# Side-chain preferences of a minibinder against a Gfa-like protein

The target was a Gfa-like protein from Alphaproteobacteria. Its modelled binding site combined nonpolar residues on strands with neighboring helices and loops, several of which carried acidic side chains.

Target sequence: MFAASKGETIMSDIKLEGGCQCGALRYVLTAPPLMAYACHCSECRRISGSAFAVSCAALQDTMEITQGELARVEWTVESGAHRYGEFCSACGTRIRHGSVPEMGVYSVRGGTLDDQKWAEPMAHSWLASALDWFEPPKDALHYDGQPEDYGPIMERYAARMKLG

Starting minibinder, 72 residues: DPEMERLLARLRRLIEEAAANPDLFSPGEVIIYENIYGFVKLVGSPHFARKIISLVAELIRDRKAAKRAREQ

A model of the two together, with the target as the first chain:
């Protein structure tokens, strides 16, 4: 039905919706994420209750809460950085994370998107601490720790999602 | 595209301003903005470029204002 045209047209028309498990919290991204990735660090595993956490990096000014209320939890990581996580106040589904001071980007939980192809991880980070019963995809980018350069991840994401 | 060139130049100047204020922006933050610059250039969308420019400009203004408030 819709043919792809210039990247500008595609970008300005894209809306990605998502929400919590119970349906009370809904959001929209009015632009696509910059990237999606999986983090295998022990903190992400504990917070998610999973082998890794899938995050979509989204510009804060493109994310709008359209229904429901978020609640917030805050903590300080080992490095001293101050972080927060926001979740549906009714059911607890974790929606997004941010930091203090704000960096202008949310880490959105990829599993909360309605169209989860947008959450396909281009990279797996902190593989040095990954659980040994999981094998990351060979065609994704692999990092033992924190990536020093997010450019390759963003480039792969743009290509995979046909942005630009 | 002359519009994209102007927008990229403006975004470059904002990132340079952030880098010139290391008490407000860490080197790690500046690297992330450099990565975003590359993404904006790759995508080639003026609409997306303007959103990023607005974001970075607002962060700079807010952090400078917070610093001034603490110093008074």
């Amino acid at each position: 039905m819709f043919a792809a045209s210039k990247g500008e047209t595609i970008m300005s028309d894209i809306k990605l919706e998502g929400g919590c498990q119970c349906g009370a919290l809904r959001y929209v991204l009015t632009a696509p994420p910059l990237m999606a990735y999986a983090c295998h660090c022990s903190e992400c595993r504990r917070i998610s209750g999973s082998a890794f956490a899938v995050s979509c990096a989204a510009l804060q000014d493109t994310m709008e809460i359209t229904q429901g209320e978020l609640a917030r939890v805050e903590w300080t990581v080992e490095s001293g950085a101050h972080r927060y996580g926001e979740f549906c106040s009714a059911c607890g589904t974790r929606i997004r994370h941010g930091s203090v001071p704000e960096m202008g980007v949310y880490s959105v939980r990829g599993g909360t998107l309605d169209d989860q192809k947008w959450a396909e991880p281009m990279a797996h980070s902190w593989l040095a601490s990954a659980l040994d019963w999981f094998e990351p995809p060979k065609d994704a980018l692999h990092y033992d720790g924190q990536p020093e350069d997010y450019g390759p991840i963003m480039e792969r994401y743009a290509a995979r999602m046909k942005l630009g | 595209d002359p519009e994209m060139e102007r927008l990229l130049a403006r975004l470059r100047r904002l990132i340079e301003e952030a880098a010139a204020n290391p008490d407000l922006f860490s080197p790690g933050e500046v690297i992330i903005y450099e990565n975003i610059y590359g993404f904006v250039k790759l995508v080639g969308s003026p609409h997306f470029a303007r959103k990023i420019i607005s974001l970075v400009a607002e962060l700079i203004r807010d952090r400078k204002a917070a610093k001034r408030a603490r110093e008074q």

The strands contributed target residues L34, M35, L59 and V105. Around them lay the helical stretch Q60–T62, the loop P101–G104, the segment E148–A158 running from a loop into a helix, and further loop residues such as M11 and L163. The binder met this surface with its second and third helices and the loop between them.

All structures and outcomes were computed rather than measured, with effects on binding inferred from the predicted interfaces. Each mutant was made from, and compared with, the best design so far, called the incumbent.

## 1. L55→A

The swap L55→A, in binder helix 3, was strongly disfavored by the calculation. The leucine had rested against target G104, whereas the alanine mutant could not be placed reliably on the target. Glycine offers no side chain to meet a partner, so a lone methyl group was probably too short to reach it.

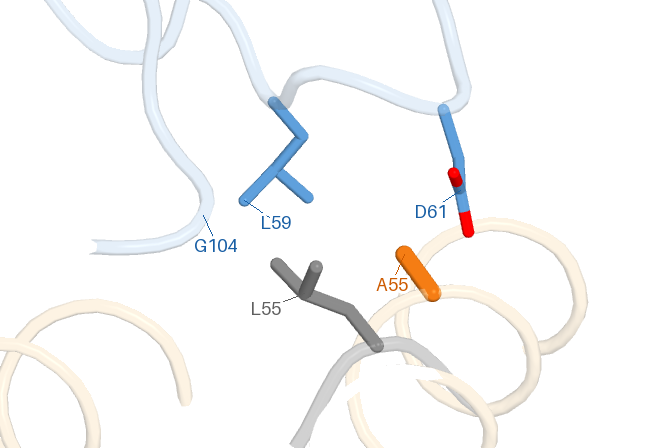
The binder swap L55→A, with the old side chain in gray, the new one in orange, and target L59, D61 and G104 in blue. Here and below, any dashes link polar atoms that lie close in one sampled model; the description keeps to bonds found in a majority of the models.

## 2. R63→E

Reversing a charge in helix 3 with R63→E was computed to be highly unfavorable. The arginine had lain against target P101 and hydrogen-bonded to the backbone of E102; with glutamate, no dependable complex emerged. Glutamate cannot donate that bond, and it may also have been repelled by the acidic loop.

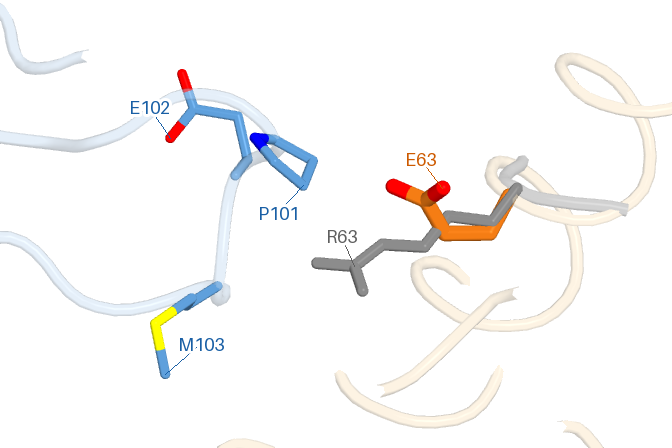
R63→E, superimposed on the earlier design's pose, with target P101, E102 and M103.

## 3. Y33→M

The calculation strongly disfavored Y33→M in helix 2. The tyrosine had only grazed target M103, yet the binder's position became uncertain without it. So faint a contact did not explain so large a loss.

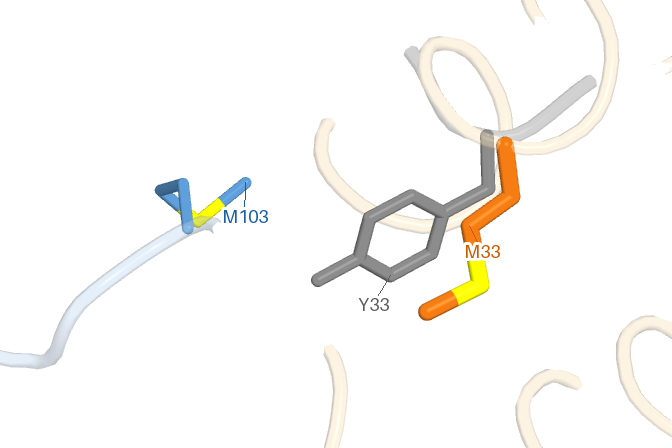
Y33→M beside target M103.

## 4. R63→V

The swap R63→V was also computed to be highly unfavorable. The arginine's contacts with target P101 and E102 gave way to an unresolved binding mode. Because valine is neutral, repulsion could not account for both results at this position; the loss of a long hydrogen-bond donor was the likelier common cause.

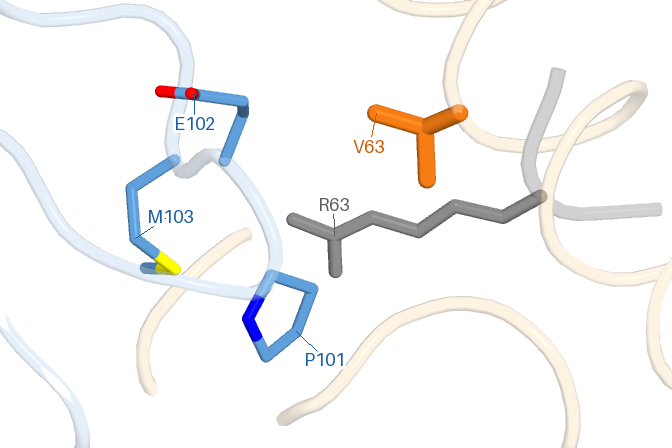
R63→V at the target loop bearing P101, E102 and M103.

## 5. L55→V

The swap L55→V was favored by the calculation, and this mutant became the incumbent. Valine kept the contact with target G104 and added one with D61, against which binder K51 now also settled. Taken with the alanine result, this suggested a preference for intermediate size, enough to fill the space while letting helix 3 lie close to the target.

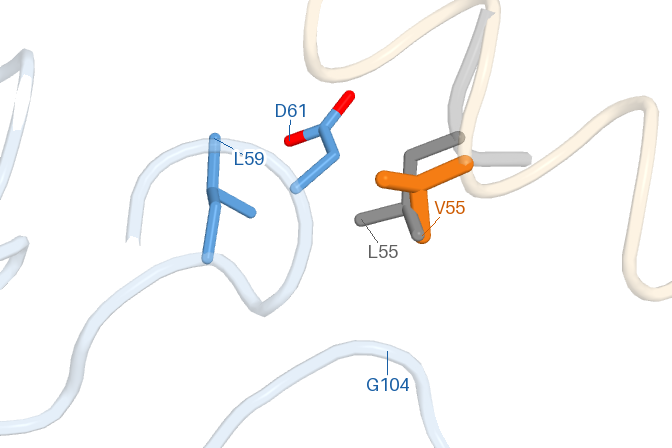
L55→V with target L59, D61 and G104.

## 6. I52→K

Introducing I52→K into helix 3 was heavily disfavored by the calculation. The isoleucine had made a nonpolar contact with target L59, and the lysine mutant yielded no trustworthy arrangement. Burying a charge against a leucine would plausibly strip it of water without supplying a partner.

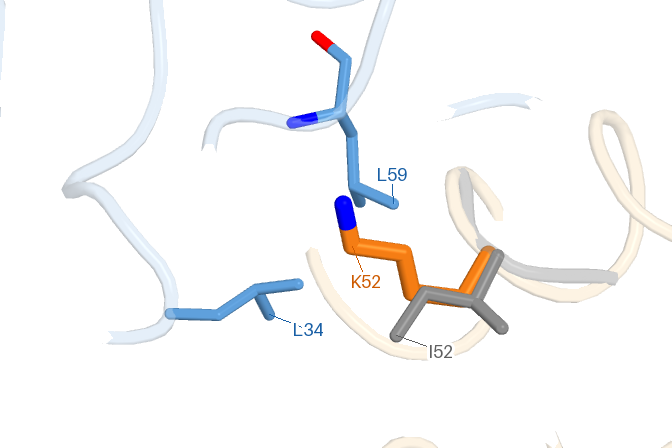
I52→K, overlaid on the earlier design's pose, with target L34 and L59.

## 7. N35→E and H47→S

Together, N35→E in helix 2 and H47→S in helix 3 were computed to be highly unfavorable. Glutamate retained the asparagine's hydrogen bond to the backbone of target Y150, but lost the bond to D149 and the contacts with G151 and M154, and brought a like charge near D149. Serine scarcely reached target S12, where the histidine had rested.

Elsewhere, binder I32 left target Y150, and binder K51 exchanged its contact with target D61 for a hydrogen bond to T30. The loss could not be assigned to either swap alone.

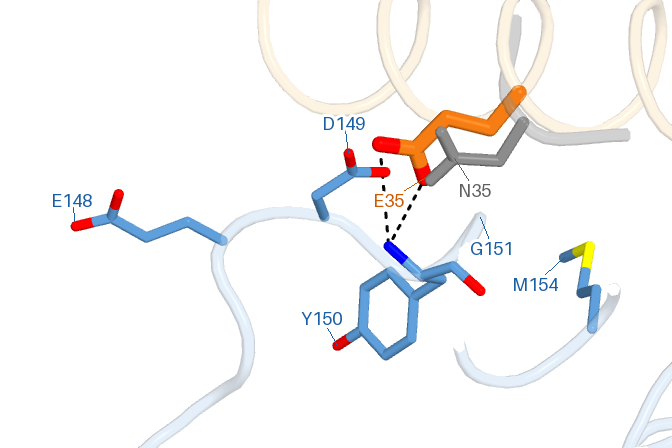
N35→E with target E148, D149, Y150, G151 and M154.

## 8. N35→L and F39→D

The calculation strongly disfavored the helix 2 pair N35→L and F39→D. The asparagine had hydrogen-bonded to target D149 and the Y150 backbone, and the phenylalanine had lain against target L34 and M154; the mutant had no well-defined placement. Leucine cannot form those bonds and aspartate suits a nonpolar patch poorly, so either or both could have been responsible.

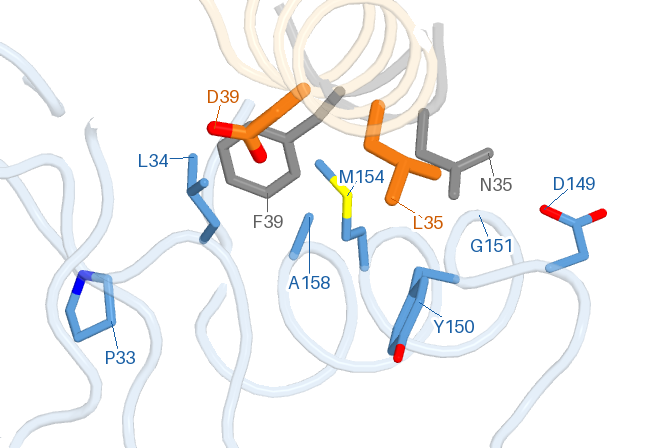
N35→L and F39→D among target residues including L34, D149, Y150 and M154.

## 9. S45→N

In the loop between helices 2 and 3, S45→N was computed to be highly unfavorable. Asparagine touched target M11 as serine had, although binder K51 lost its contact with target D61. A change in the loop may have shifted helix 3, but the contacts left the size of the effect unexplained.

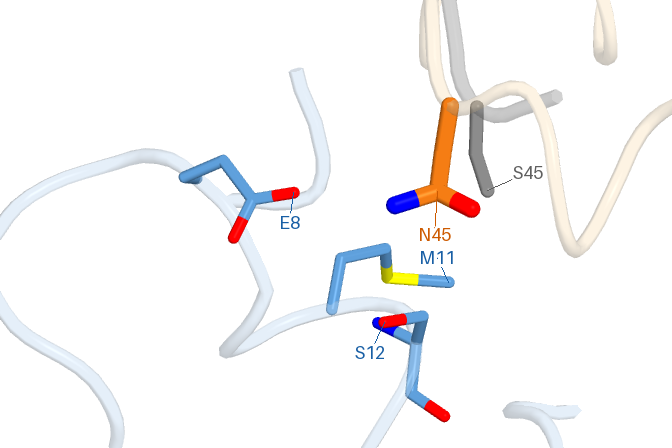
S45→N with target E8, M11 and S12.

## 10. F39→Y

Adding a hydroxyl through F39→Y was disfavored by the calculation. The ring stayed against target L34 and M154 and gained a hydrogen bond to the backbone of P33, while binder K51 parted from target D61. The new bond may not have repaid the cost of accommodating a polar group in nonpolar surroundings.

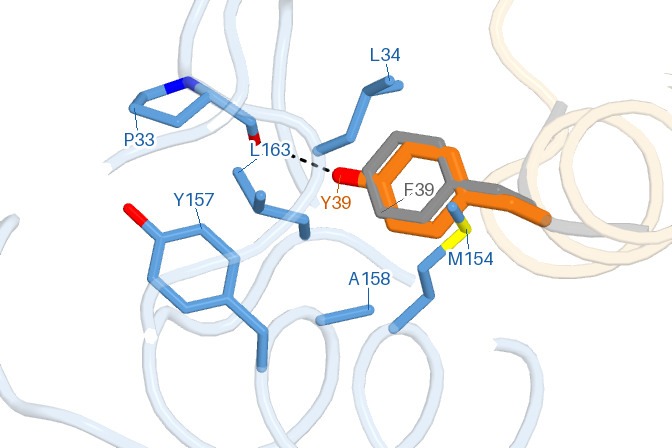
F39→Y among target residues including P33, L34, M154 and A158.

## 11. F48→L

The helix 3 swap F48→L was computed to be favorable and was carried forward alongside V55. Phenylalanine had touched target M11, A31, L34 and L59, of which leucine kept only L59. Binder K51, however, gained a hydrogen bond to the backbone of target D61. The smaller side chain perhaps let the helix seat better, even though its own contacts were fewer.

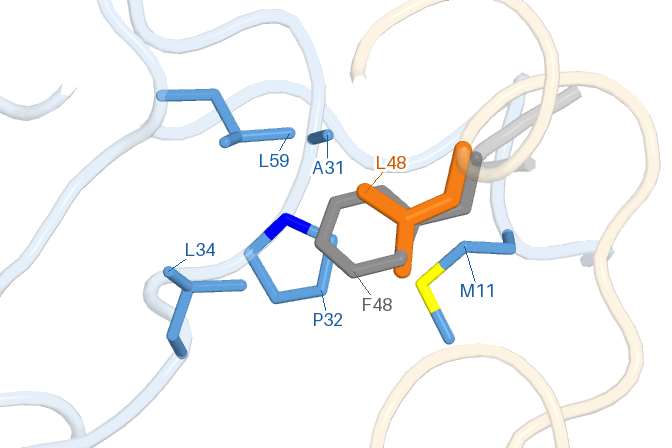
F48→L with target M11, A31, P32, L34 and L59.

## 12. F39→L and V43→F

Combining F39→L with V43→F in helix 2 was strongly disfavored by the calculation. In the incumbent, the phenylalanine had met target L34, M154 and A158, and the valine target M11 and L163. No reliable complex was predicted for the mutant. Both positions stayed nonpolar, which pointed to a mismatch of shape, though the two effects were not separated.

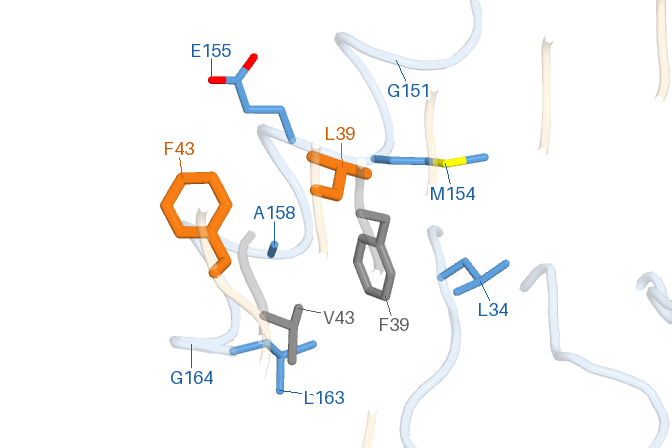
F39→L and V43→F among target residues including L34, M154, A158 and L163.

## 13. L59→Q

The swap L59→Q, in the binder's third helix, was computed to be roughly neutral, and the incumbent stood. Glutamine lay against target E102 and M103 as leucine had, while binder I32 and Y33 gained contacts with target M103. The position evidently tolerated an uncharged polar group.

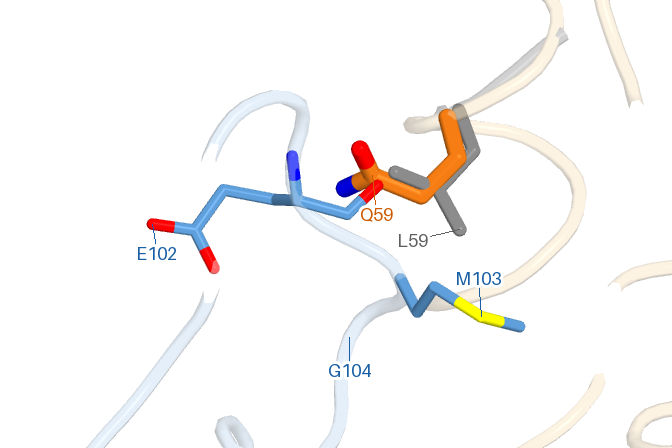
Binder L59→Q with target E102, M103 and G104.

## 14. I31→K

The calculation favored I31→K in helix 2, making this mutant the incumbent. Isoleucine had only brushed target E148, whereas lysine rested against D149. A positive charge probably complemented this acidic loop, although no salt bridge was modelled.

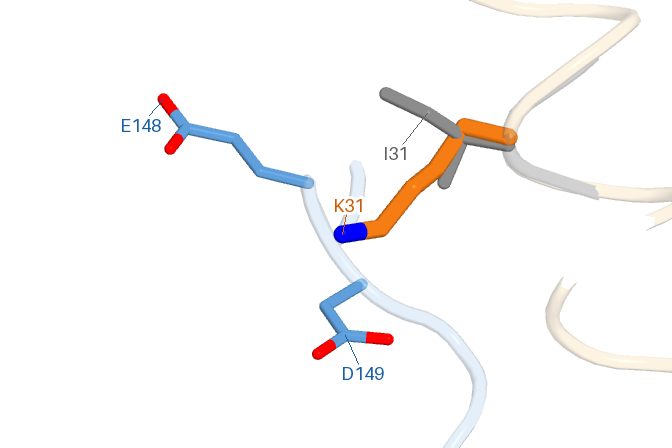
I31→K beside target E148 and D149.

## 15. I32→F and E58→R

The pair I32→F in helix 2 and E58→R in helix 3 was computed to be favorable, and both swaps entered the incumbent. Phenylalanine kept the isoleucine's contact with target Y150 and extended to V105 and M154. Arginine formed a salt bridge with target D61, where glutamate had made no lasting contact, and binder S54 gained a hydrogen bond to the same aspartate. Fuller packing and better charge pairing were both plausible contributors, but neither was tested alone.

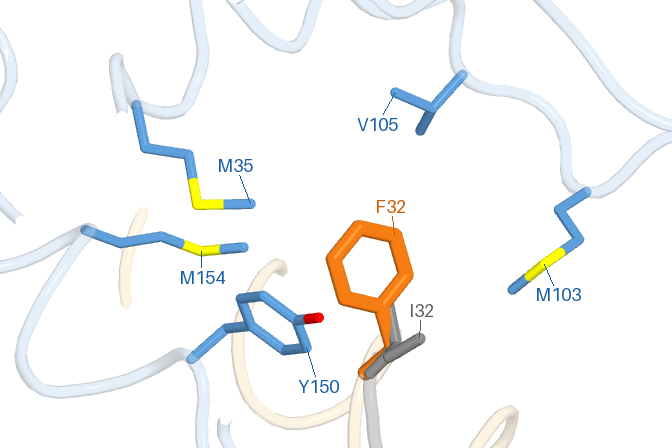
I32→F with target M35, M103, V105, Y150 and M154.

## 16. N35→E

On its own, N35→E was neither favored nor disfavored to any clear degree, and it was not retained. Glutamate preserved the packing against target Y150, G151 and M154 and the bond to the Y150 backbone. It lost the hydrogen bonds to target D149 and the G151 backbone, and sat against D149 despite their like charges. The large loss in mutant 7 might therefore have involved H47→S, or the intervening swaps might have made glutamate easier to accommodate.

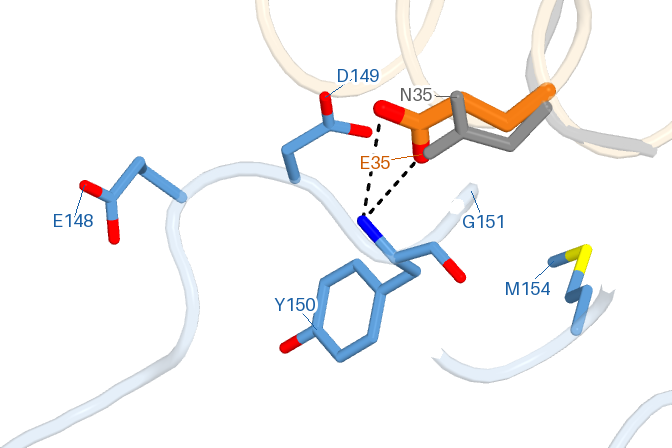
N35→E against the target segment containing D149, Y150, G151 and M154.

## 17. L59→K

The binder swap L59→K was computed to be highly unfavorable. Lysine stayed against target M103 and replaced the leucine's packing on E102 with a hydrogen bond to its backbone. Meanwhile, binder K51 no longer packed against target D61, and binder S54 lost its hydrogen bond there. Since glutamine had been tolerated, the charge or length of lysine may have drawn helix 3 away from that aspartate.

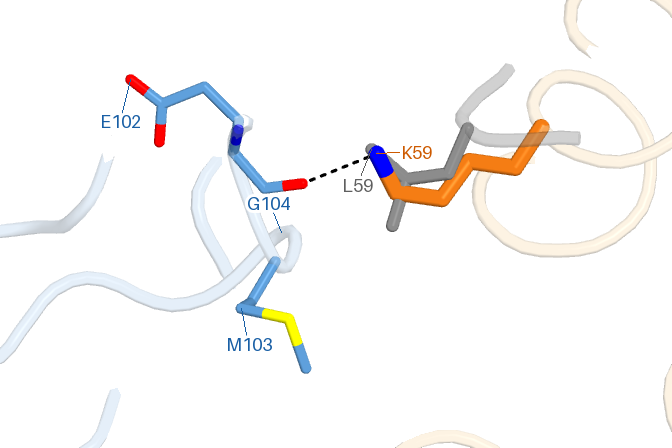
Binder L59→K with target E102, M103 and G104.

## 18. L59→V

The calculation was essentially indifferent to the binder swap L59→V, so leucine remained. Valine held on to target M103 but not E102. Binder F32 traded target V105 for M35 and M103, binder R58 gained a hydrogen bond to target Q60, and binder K51 lost its bond to the target D61 backbone. These gains and losses appeared to balance.

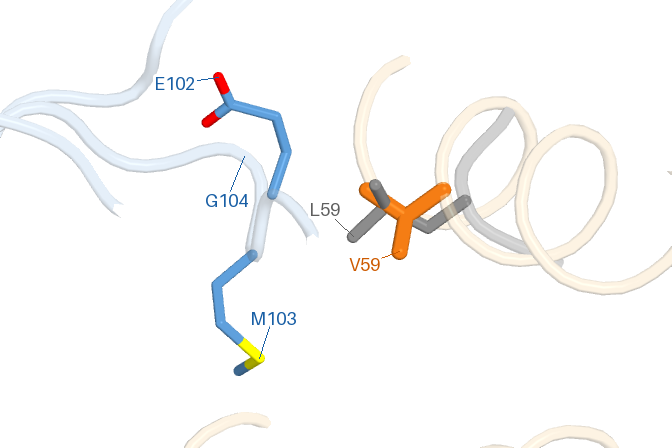
Binder L59→V beside target E102, M103 and G104.

## The resulting design and the target's preferences

The best design overall was mutant 15, which carried I31→K, I32→F, F48→L, L55→V and E58→R. It was strongly favored over the starting design by the calculation, and its interface was predicted with confidence.

Final sequence: DPEMERLLARLRRLIEEAAANPDLFSPGEVKFYENIYGFVKLVGSPHLARKIISVVARLIRDRKAAKRAREQ

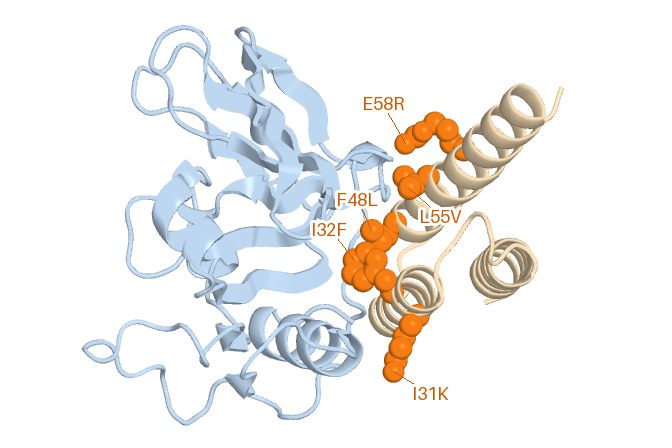
The whole final complex, with the target in pale blue, the binder in pale orange, and side chains that differ from the start as orange spheres.

The predictions favored a nonpolar center with closely matched side-chain sizes. On binder helix 2, F32 covered target V105, Y150 and M154, binder I36 and F39 met target L34 and M154, and binder V43 reached target M11 and L163. On helix 3, binder I52 lay against target L59, while leucine was preferred to phenylalanine at position 48, and valine to both leucine and alanine at position 55.

Around this center, the predictions favored basic or hydrogen-bonding side chains facing the target's acidic patches. Binder K31 and N35 met target D149; binder K51, S54 and R58 converged on target D61; and binder R63 bonded to the backbone of target E102. Contacts with D61 were gained in several favored mutants and lost in several disfavored ones. There was some latitude at binder position 59, which accepted uncharged leucine, glutamine or valine, and at position 35, which accepted glutamate in the final background.

The calculation argued against lysine at binder positions 52 and 59, tyrosine at 39, methionine at 33, asparagine at 45, and glutamate or valine at 63. It also disfavored both paired swaps that removed F39. An added hydrogen bond or a larger side chain was no assurance of better predicted binding, which seemed to depend on how well the rest of the interface stayed seated.